Mutational analysis of a minibinder against an archaeal Lrp/AsnC family regulator

The target was an Lrp/AsnC family transcriptional regulator from Archaea.

Target sequence: MIDGTDKAIIQILEDNARASFLDVAKQLKISESTARKRIHNLESEGIIKKYSAIIEPVKVGYGSVALVGIDVISERFLSVAKALTEFDNVKFVATCTGDHMLMVEIWMEKPYELRNFISEKIAKLEGVIRTCPAIINEKLKG

Starting binder sequence: NIKDPFSEEGLREMMKRHRKTARELLSLAKETGSEKDLRNLFKELMMYIGILLYYDEQGMATDEDREEVKNFVKEILEELNQ

Predicted starting complex, target first:
């Protein structure tokens, strides 16, 4: 169970993952050793899963970004999910309820490459029933 | 402390999350009585069984895993008929 200090630490690191133990300690008015111990515990408990950069796709050459809903026959959906996690340009894979079994986020340089990836690399996986792409116009948060 | 969702431990956590979702969908289907909510529940149960089938294919399923899936699906269907 995380407490209010842990929640504050998480928020600081969500805003700036490069904050040092000392920076966190100063902001929360706790000791550096306390900040270090709490952060290490959050990591060991898996509450902090990893540290990574959030990238603006267009500024690094990805001109086409989509969320794709995928329906799969039930006995194959997890095999399809696993295959999708192996593509570097697939940034997000989730099992979900609602209209689709899987939701994925795909980054491609150009729209025709996105359409081709969906038709040739996703739709042809064994058991895939349909794909439903939604092109992202703008991420207003995230 | 990296966690692979397709490891033996990861798959058990996935099954746990899908059981939680199924119970939420059961509650909704009983509350609304709608055909859409009932379909969503059955779809979730099919996905839950699909996880066990994947686990079996990988050689990771135990008799305890199979019994747990069987009992859970039975409980959901019995509760739905109340």
């Amino acid at each position: 169970m995380i407490d209010g200090t842990d929640k504050a630490i998480i928020q600081i690191l969500e805003d700036n993952a490069r904050a040092s133990f000392l920076d966190v300690a100063k902001q929360l008015k706790i000791s550096e050793s306390t900040a270090r111990k709490r952060i290490h515990n959050l990591e060991s408990e898996g509450i902090i899963k990893k540290y990574s950069a959030i990238i603006e796709p267009v500024k690094v050459g990805y001109g086409s970004v989509a969320l794709v809903g995928i329906d799969v026959i039930s006995e194959r959906f997890l095999s399809v999910a696993k295959a999708l996690t192996e593509f570097d340009n697939v940034k997000f894979v989730a099992t979900c309820t609602g209209d689709h079994m899987l939701m994925v986020e795909i980054w491609m340089e150009k729209p025709y490459e996105l359409r081709n990836f969906i038709s040739e690399k996703i739709a042809k996986l064994e058991g895939v029933i349909r794909t439903c792409p939604a092109i992202i116009n703008e991420k207003l948060k995230g | 402390n990296i966690k692979d969702p397709f490891s033996e431990e990861g798959l058990r956590e996935m099954m746990k999350r899908h059981r939680k979702t199924a119970r939420e969908l059961l509650s909704l289907a009983k509350e609304t009585g709608s055909e859409k909510d009932l379909r969503n529940l059955f779809k979730e149960l099919m996905m839950y069984i699909g996880i066990l089938l994947y686990y079996d294919e990988q050689g990771m399923a135990t008799d305890e895993d199979r019994e747990e899936v069987k009992n859970f699906v039975k409980e959901i269907l019995e509760e739905l008929n109340q």

All structures and changes in binding described here were computed, not measured.

Trial 1 changed methionine 47 to glutamine in the binder's second helix, where the methionine lay against target Phe77 and Met101. The variant showed poorer predicted binding and was discarded. Gln47 kept both contacts and hydrogen-bonded to the target's Cys96 backbone, but binder Lys43 lost target Met101 and binder Ile51 lost target Phe77. The new bond may not have repaid the looser packing here.

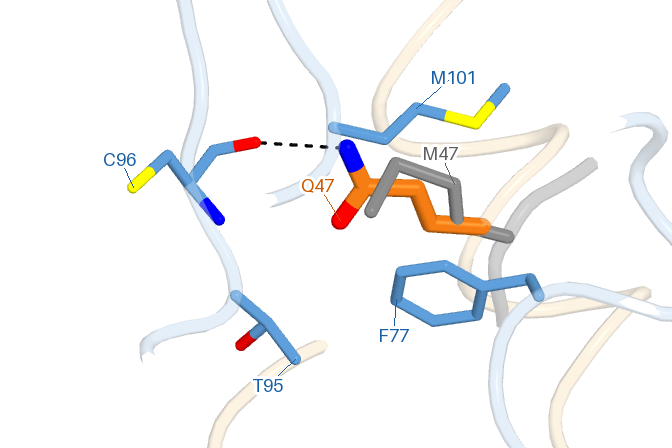
Methionine 47 to glutamine near target Phe77, Cys96 and Met101, with the old side chain gray, the new one orange and target residues blue. The close-ups each come from a single predicted structure, whose polar contacts are dashed; the description keeps to bonds found in a majority of the models.

Trial 2 changed lysine 43 to alanine in the same helix. The lysine had hydrogen-bonded to the target's Gly98 backbone and rested against Met101. The variant was dropped, as it was predicted to bind worse. Ala43 made no lasting contact, probably being too short to reach the target.

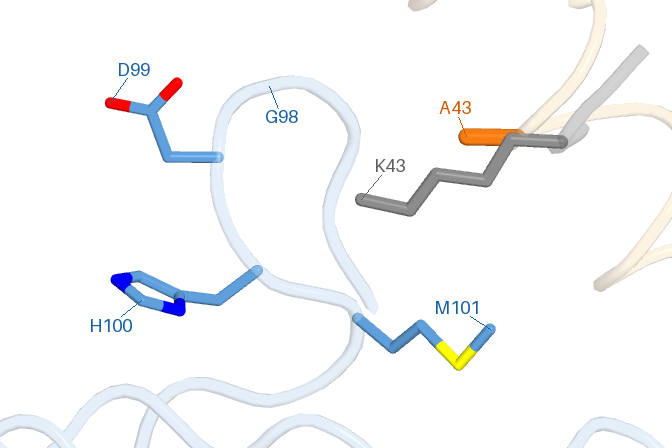
Lysine 43 to alanine near target Gly98, Asp99, His100 and Met101.

Trial 3 combined leucine 25 to isoleucine, in the first helix, with tyrosine 54 to histidine, in the second. The leucine had grazed target Thr97, and the tyrosine had covered target Leu78 and Ser79. The pair left a weaker predicted binder and was not kept. Ile25 sat closer to Thr97, and His54 retained both partners. The smaller, more polar ring may have covered Leu78 less well, though neither mutation was tested alone.

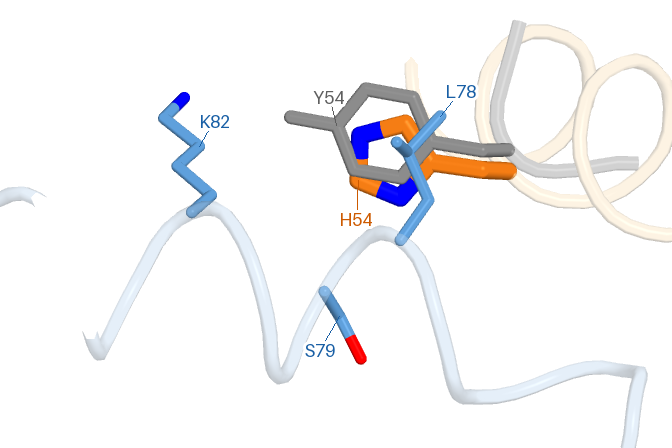
Tyrosine 54 to histidine near target Leu78, Ser79 and Lys82.

Trial 4 paired leucine 11 to alanine, at a first-helix position marginally touching target Leu78, with lysine 43 to tyrosine, at the contact with target Gly98 and Met101. The variant was computed to be strongly destabilizing for binding and was rejected. No reliable complex was obtained. A rigid ring may fit poorly in the lysine's place, or losing the leucine may have loosened the binder.

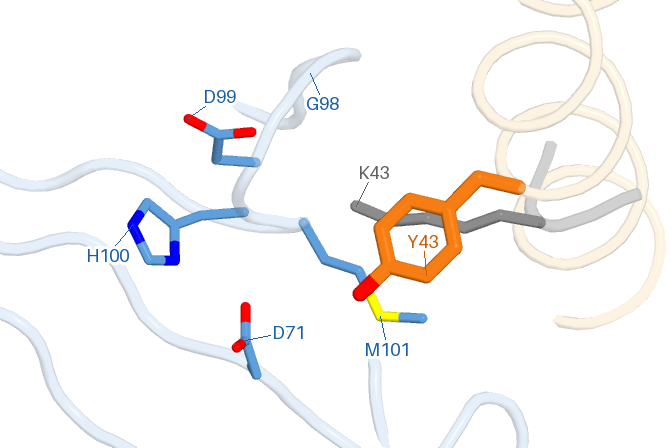
Lysine 43 to tyrosine near target Asp71, Gly98, Asp99 and Met101.

Trial 5 introduced phenylalanine 6 to serine and methionine 46 to serine. From the binder's N-terminal loop, the phenylalanine had contacted target Leu78, Ala81, Lys82 and Thr85; the second-helix methionine had contacted target Ser74. The variant was likely a far poorer binder than the current lead and was set aside. It could not be placed on the target with confidence, plausibly because so much nonpolar surface had been removed.

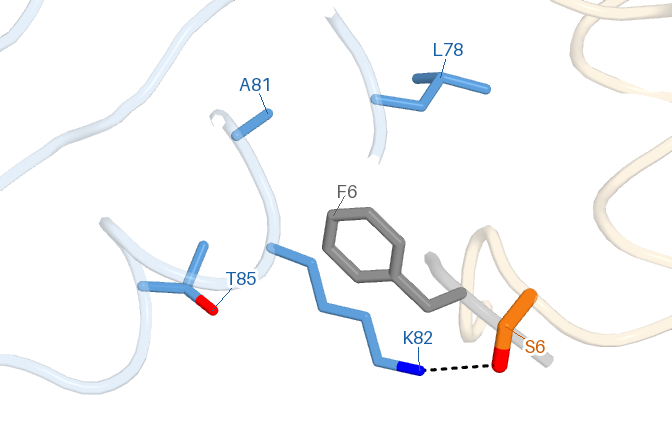
Phenylalanine 6 to serine near target Leu78, Ala81, Lys82 and Thr85.

Trial 6 made two second-helix mutations, asparagine 40 to histidine and methionine 46 to glutamine. The asparagine had brushed target Gly98, and the methionine had lain against target Ser74. Our calculations indicated that the pair favored complex formation, and it became the current lead. His40 settled against Gly98 and hydrogen-bonded to target Asp99, while Gln46 only skimmed target Ser74 and Met101. Binder Leu25 and Lys43 gained contacts with target Thr97 and Asp99, respectively, although binder Phe6 lost target Thr85. A firmer hold on the Thr97–Asp99 loop probably helped.

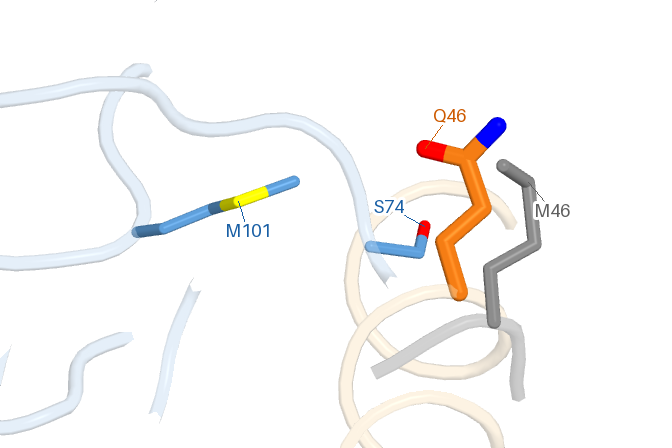
Methionine 46 to glutamine near target Ser74 and Met101.

Trial 7 combined isoleucine 2 to proline, histidine 40 to asparagine and methionine 47 to glutamine. The N-terminal isoleucine had no persistent contact, the histidine engaged target Gly98 and Asp99, and the methionine touched target Phe77, Thr95 and Met101. The variant showed poorer predicted binding and was discarded. Pro2 stayed clear of the target and Gln47 again bonded to the Cys96 backbone, but Asn40 lacked the bond to Asp99, and binder Lys43 lost its packing with Asp99 and Met101. Weaker engagement of that loop was a plausible cause.

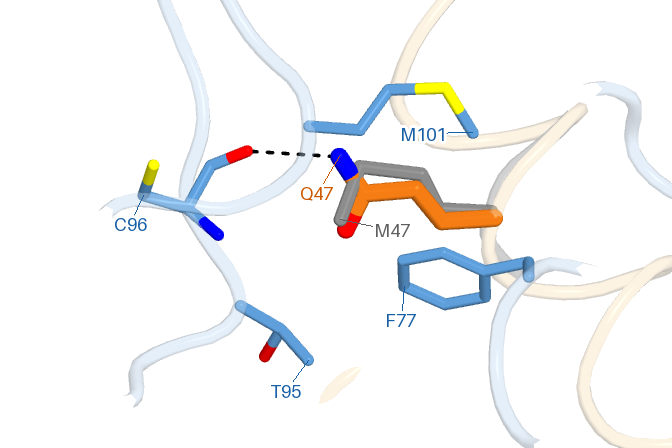
Methionine 47 to glutamine near target Phe77, Thr95, Cys96 and Met101.

Trial 8 changed glutamate 44 to tyrosine and glutamate 57 to tryptophan, both in the second helix. The former had lightly touched target Thr97, the latter target Arg76 and Ser79. The prediction was neither gain nor loss, so the current lead stood. Tyr44 lay against target Cys96 and Thr97, and Trp57 remained peripheral. Loss of the hydrogen bond between binder His18 and target Thr95 may have offset the added packing.

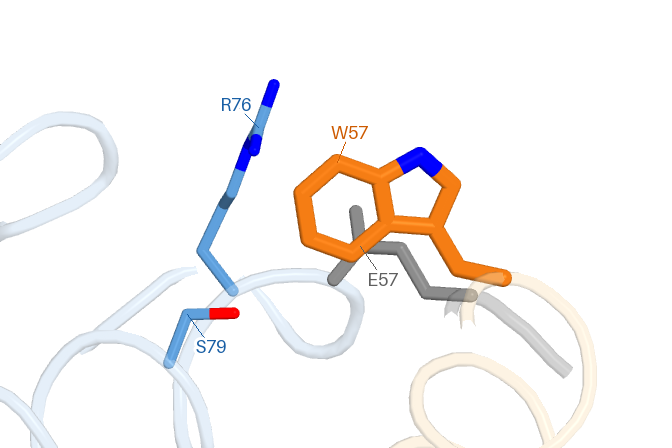
Glutamate 57 to tryptophan near target Arg76 and Ser79.

Trial 9 changed asparagine 1 to glutamine at the binder's N terminus, which had no stable target contact. This left an about equally good predicted binder and was not adopted. Gln1 just reached target Ser44, probably too lightly to matter.

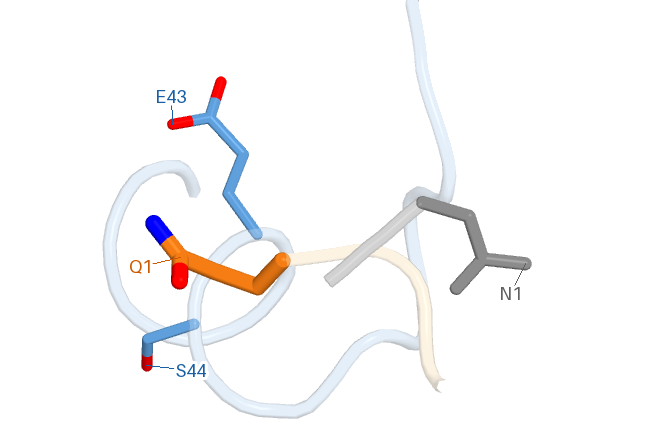
Asparagine 1 to glutamine near target Glu43 and Ser44, with the old binder laid onto the new pose.

Trial 10 paired histidine 40 to phenylalanine with tyrosine 54 to lysine, replacing the residues facing target Gly98 and Asp99 and target Leu78 and Ser79, respectively. The variant was predicted to destabilize binding severely and was rejected. Its position on the target was uncertain. Phenylalanine cannot donate the hydrogen bond to Asp99, and lysine is a poor cover for a leucine, so either could have contributed.

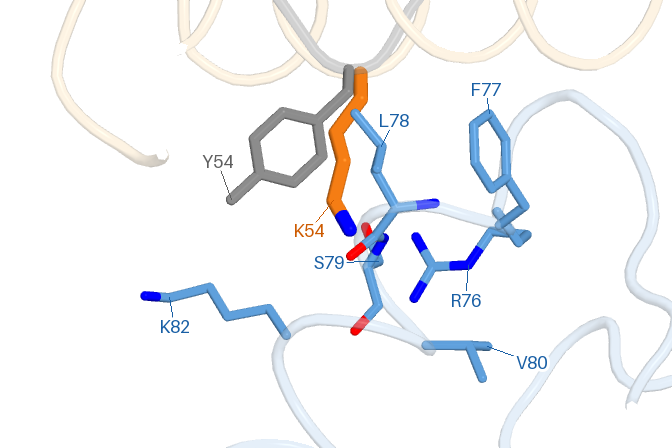
Tyrosine 54 to lysine near target Leu78, Ser79 and Lys82, with the variant laid onto the earlier design's pose.

Trial 11 changed glycine 50 to glutamine, where the second helix passed close to target Ser74 and Phe77. The variant was likely a poorer binder than the current lead and was dropped. Gln50 pressed against target Ser74, Glu75 and Phe77, and binder Gln46 bonded to Ser74. However, binder His40 and Lys43 lost interactions with target Asp99, and binder Leu53 lost Glu75, suggesting that the added bulk displaced the helix.

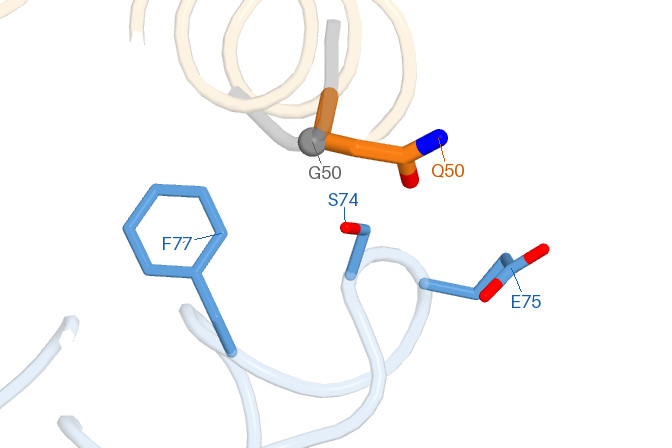
Glycine 50 to glutamine near target Ser74, Glu75 and Phe77.

Trial 12 changed isoleucine 49 to lysine, at a second-helix position with no lasting target contact. Our calculations indicated that this favored complex formation, and the variant became the current lead. Lys49 also stayed off the target, and binder Lys43 lost its packing against target Asp99. The contacts did not explain the gain.

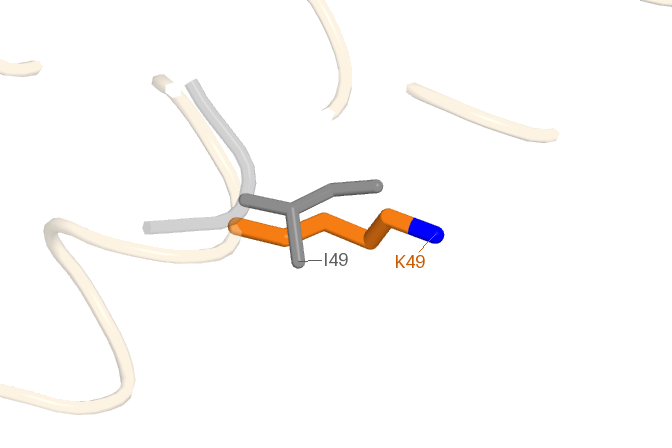
Isoleucine 49 to lysine, with no target residue close enough to be drawn.

Trial 13 combined asparagine 1 to histidine, glutamate 57 to glutamine and methionine 60 to tryptophan. The asparagine now grazed target Glu45 and Gly46, the glutamate grazed target Glu75 and Ser79, and the methionine, in a loop, had no steady partner. The variant showed better predicted binding, and all three mutations were carried forward. His1 lightly touched target Glu43 through Gly46, while the other two positions kept their earlier roles. Binder Ile51 regained target Phe77, and binder Lys43 exchanged a bond to the target's Asp99 backbone for packing against Asp99 and His100. The benefit may have been indirect and could not be assigned to one mutation.

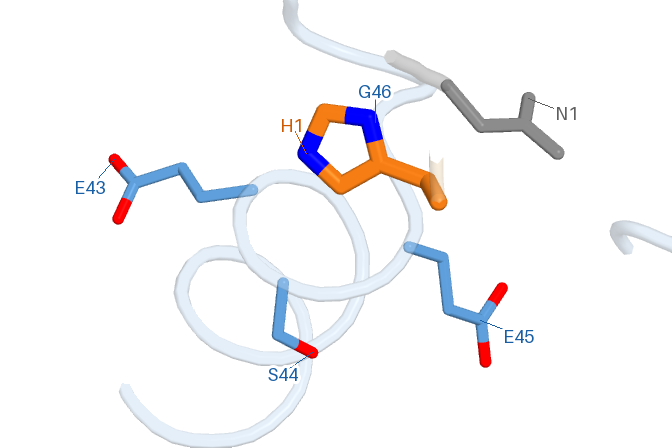
Asparagine 1 to histidine near target Glu43, Ser44, Glu45 and Gly46.

Trial 14 paired glutamate 44 to asparagine, at the edge of target Thr97, with tyrosine 54 to serine, over target Leu78 and Ser79. The variant was dropped, being predicted to bind much worse. Asn44 remained marginal, and Ser54 kept only Leu78, which binder Leu11 now also contacted. Loss of the large ring was the likelier cause.

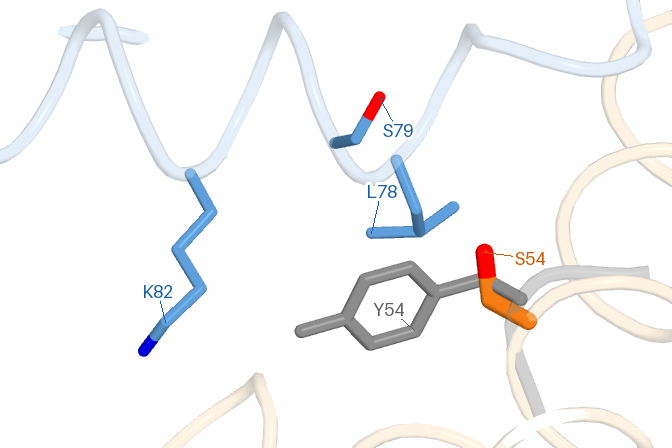
Tyrosine 54 to serine near target Leu78, Ser79 and Lys82.

Trial 15 introduced histidine 40 to asparagine, glycine 50 to glutamine and isoleucine 51 to valine. These second-helix residues had faced target Gly98 and Asp99, Ser74 and Phe77, and Phe77 and Leu78, respectively. The combination left a far weaker predicted binder and was discarded. Asn40 lost Asp99, Gln50 again filled the gap by Ser74, and Val51 kept its partners. Binder Lys43 gained bonds to the target backbone, but binder Phe6, His18 and Leu25 lost target Thr85, Thr95 and Thr97, respectively. Crowding and a looser hold on the target loop may have added up.

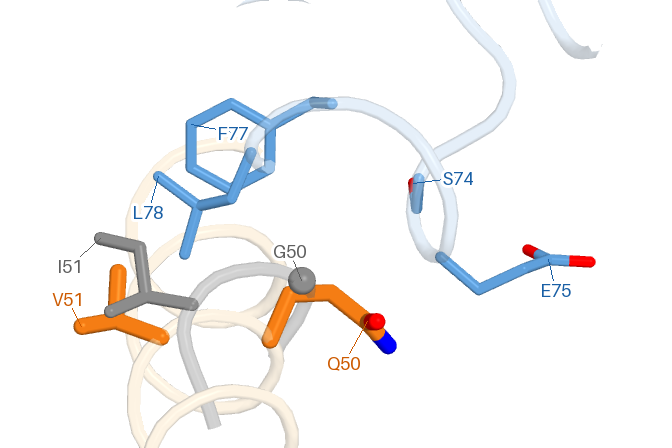
Glycine 50 to glutamine and isoleucine 51 to valine near target Ser74, Glu75, Phe77 and Leu78.

Trial 16 combined phenylalanine 6 to tyrosine with tyrosine 54 to histidine. Both rings had contacted target Leu78, the first also reaching Ala81, Lys82 and Thr85 and the second Ser79. The variant was computed to be strongly destabilizing for binding and was rejected. Tyr6 hydrogen-bonded to the target backbone at Leu78 and Lys82 but lost Ala81 and Thr85. His54 lost Ser79, and binder His18 lost its bond to target Thr95. The new polar bonds apparently could not replace the lost packing.

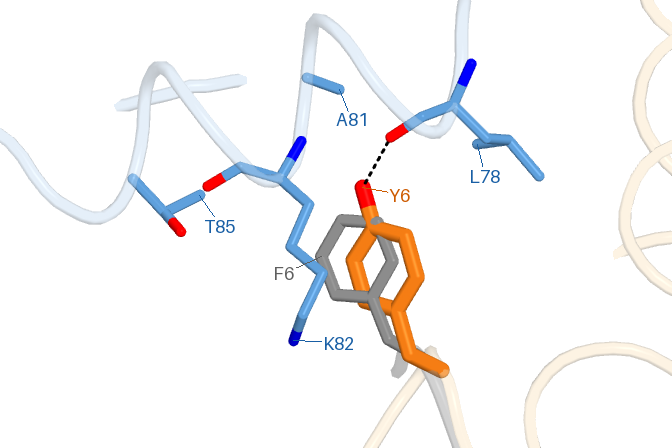
Phenylalanine 6 to tyrosine near target Leu78, Ala81, Lys82 and Thr85.

Trial 17 paired methionine 47 to glutamine with leucine 53 to isoleucine. The methionine had lain against target Phe77 and Met101, and the second-helix leucine against target Ser74 and Glu75. The variant was likely a better binder than the current lead and replaced it. Both residues kept their partners, and Gln47 added its bond to the target's Cys96 backbone. Unlike in trials 1 and 7, neighboring contacts survived, so the glutamine's value may have depended on its surroundings, although Ile53 could equally have been responsible.

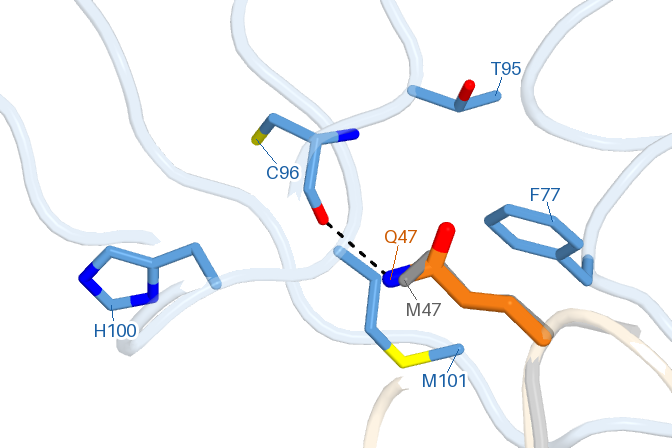
Methionine 47 to glutamine near target Phe77, Cys96 and Met101.

Trial 18 combined histidine 1 to lysine with glutamine 47 to tryptophan. The histidine had rested on target Glu45 and Gly46, and the glutamine had engaged target Phe77, Cys96 and Met101. Our calculations indicated that the pair strongly disfavored complex formation, and it was not kept. Lys1 held its partners only loosely. Trp47 spread to target Thr97 and His100 but lost the backbone bond, binder His18 lost target Thr95, and binder Lys43 lost target Asp71 and Asp99. The indole was probably too bulky for this site.

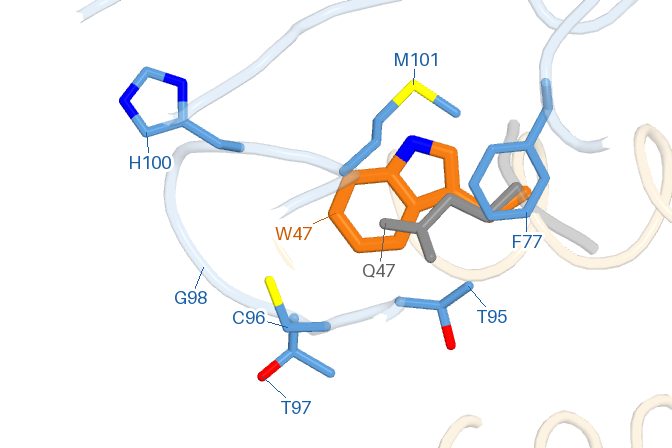
Glutamine 47 to tryptophan near target Phe77, Cys96, Thr97, His100 and Met101.

Trial 19 changed isoleucine 51 to alanine, at the contact with target Phe77 and Leu78. The variant showed poorer predicted binding and was discarded. Ala51 scarcely reached either residue, binder Phe6 lost Leu78, and binder His18 lost target Thr95. The isoleucine had probably supported this hydrophobic cluster.

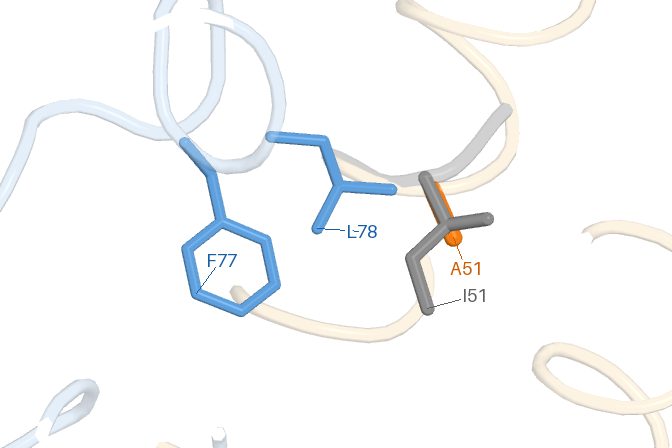
Isoleucine 51 to alanine near target Phe77 and Leu78.

The best design was that of trial 17, which also carried the mutations of trials 6, 12 and 13. It had a confidently modelled interface and was predicted to bind far better than the starting design.

Final binder sequence: HIKDPFSEEGLREMMKRHRKTARELLSLAKETGSEKDLRHLFKELQQYKGILIYYDQQGWATDEDREEVKNFVKEILEELNQ

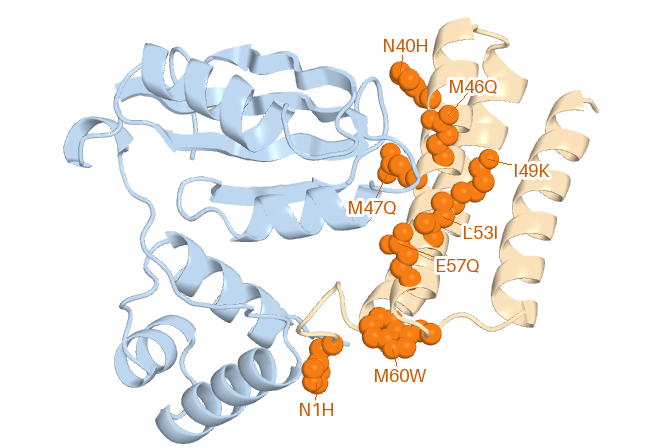
The final complex, with the target pale blue, the binder pale orange and side chains that differ from the start shown as orange spheres.

Overall, the predictions favored hydrophobic cover for the target helix bearing Phe77 and Leu78, supplied by binder Phe6, Met14, Ile51 and Tyr54, with Gly50 leaving room for close approach. Around target Thr95 to Met101, they favored well-placed polar groups: binder His18 bonded to Thr95, His40 bonded to Asp99, Arg39 paired with Asp99, and a long Lys43 that reached target Asp71 despite the nearby positive charge of Arg130. Position 47 suited a flexible side chain of medium size, with glutamine favored only alongside Ile53 in the later background. Away from the target, lysine was preferred to isoleucine at position 49.

The predictions disfavored shortening Lys43 or Ile51 and adding bulk at position 50. Variants that replaced Phe6, His40 or Tyr54, or put tryptophan at position 47, also all fared worse, although each carried other mutations. New contacts tended not to help when established ones were lost elsewhere.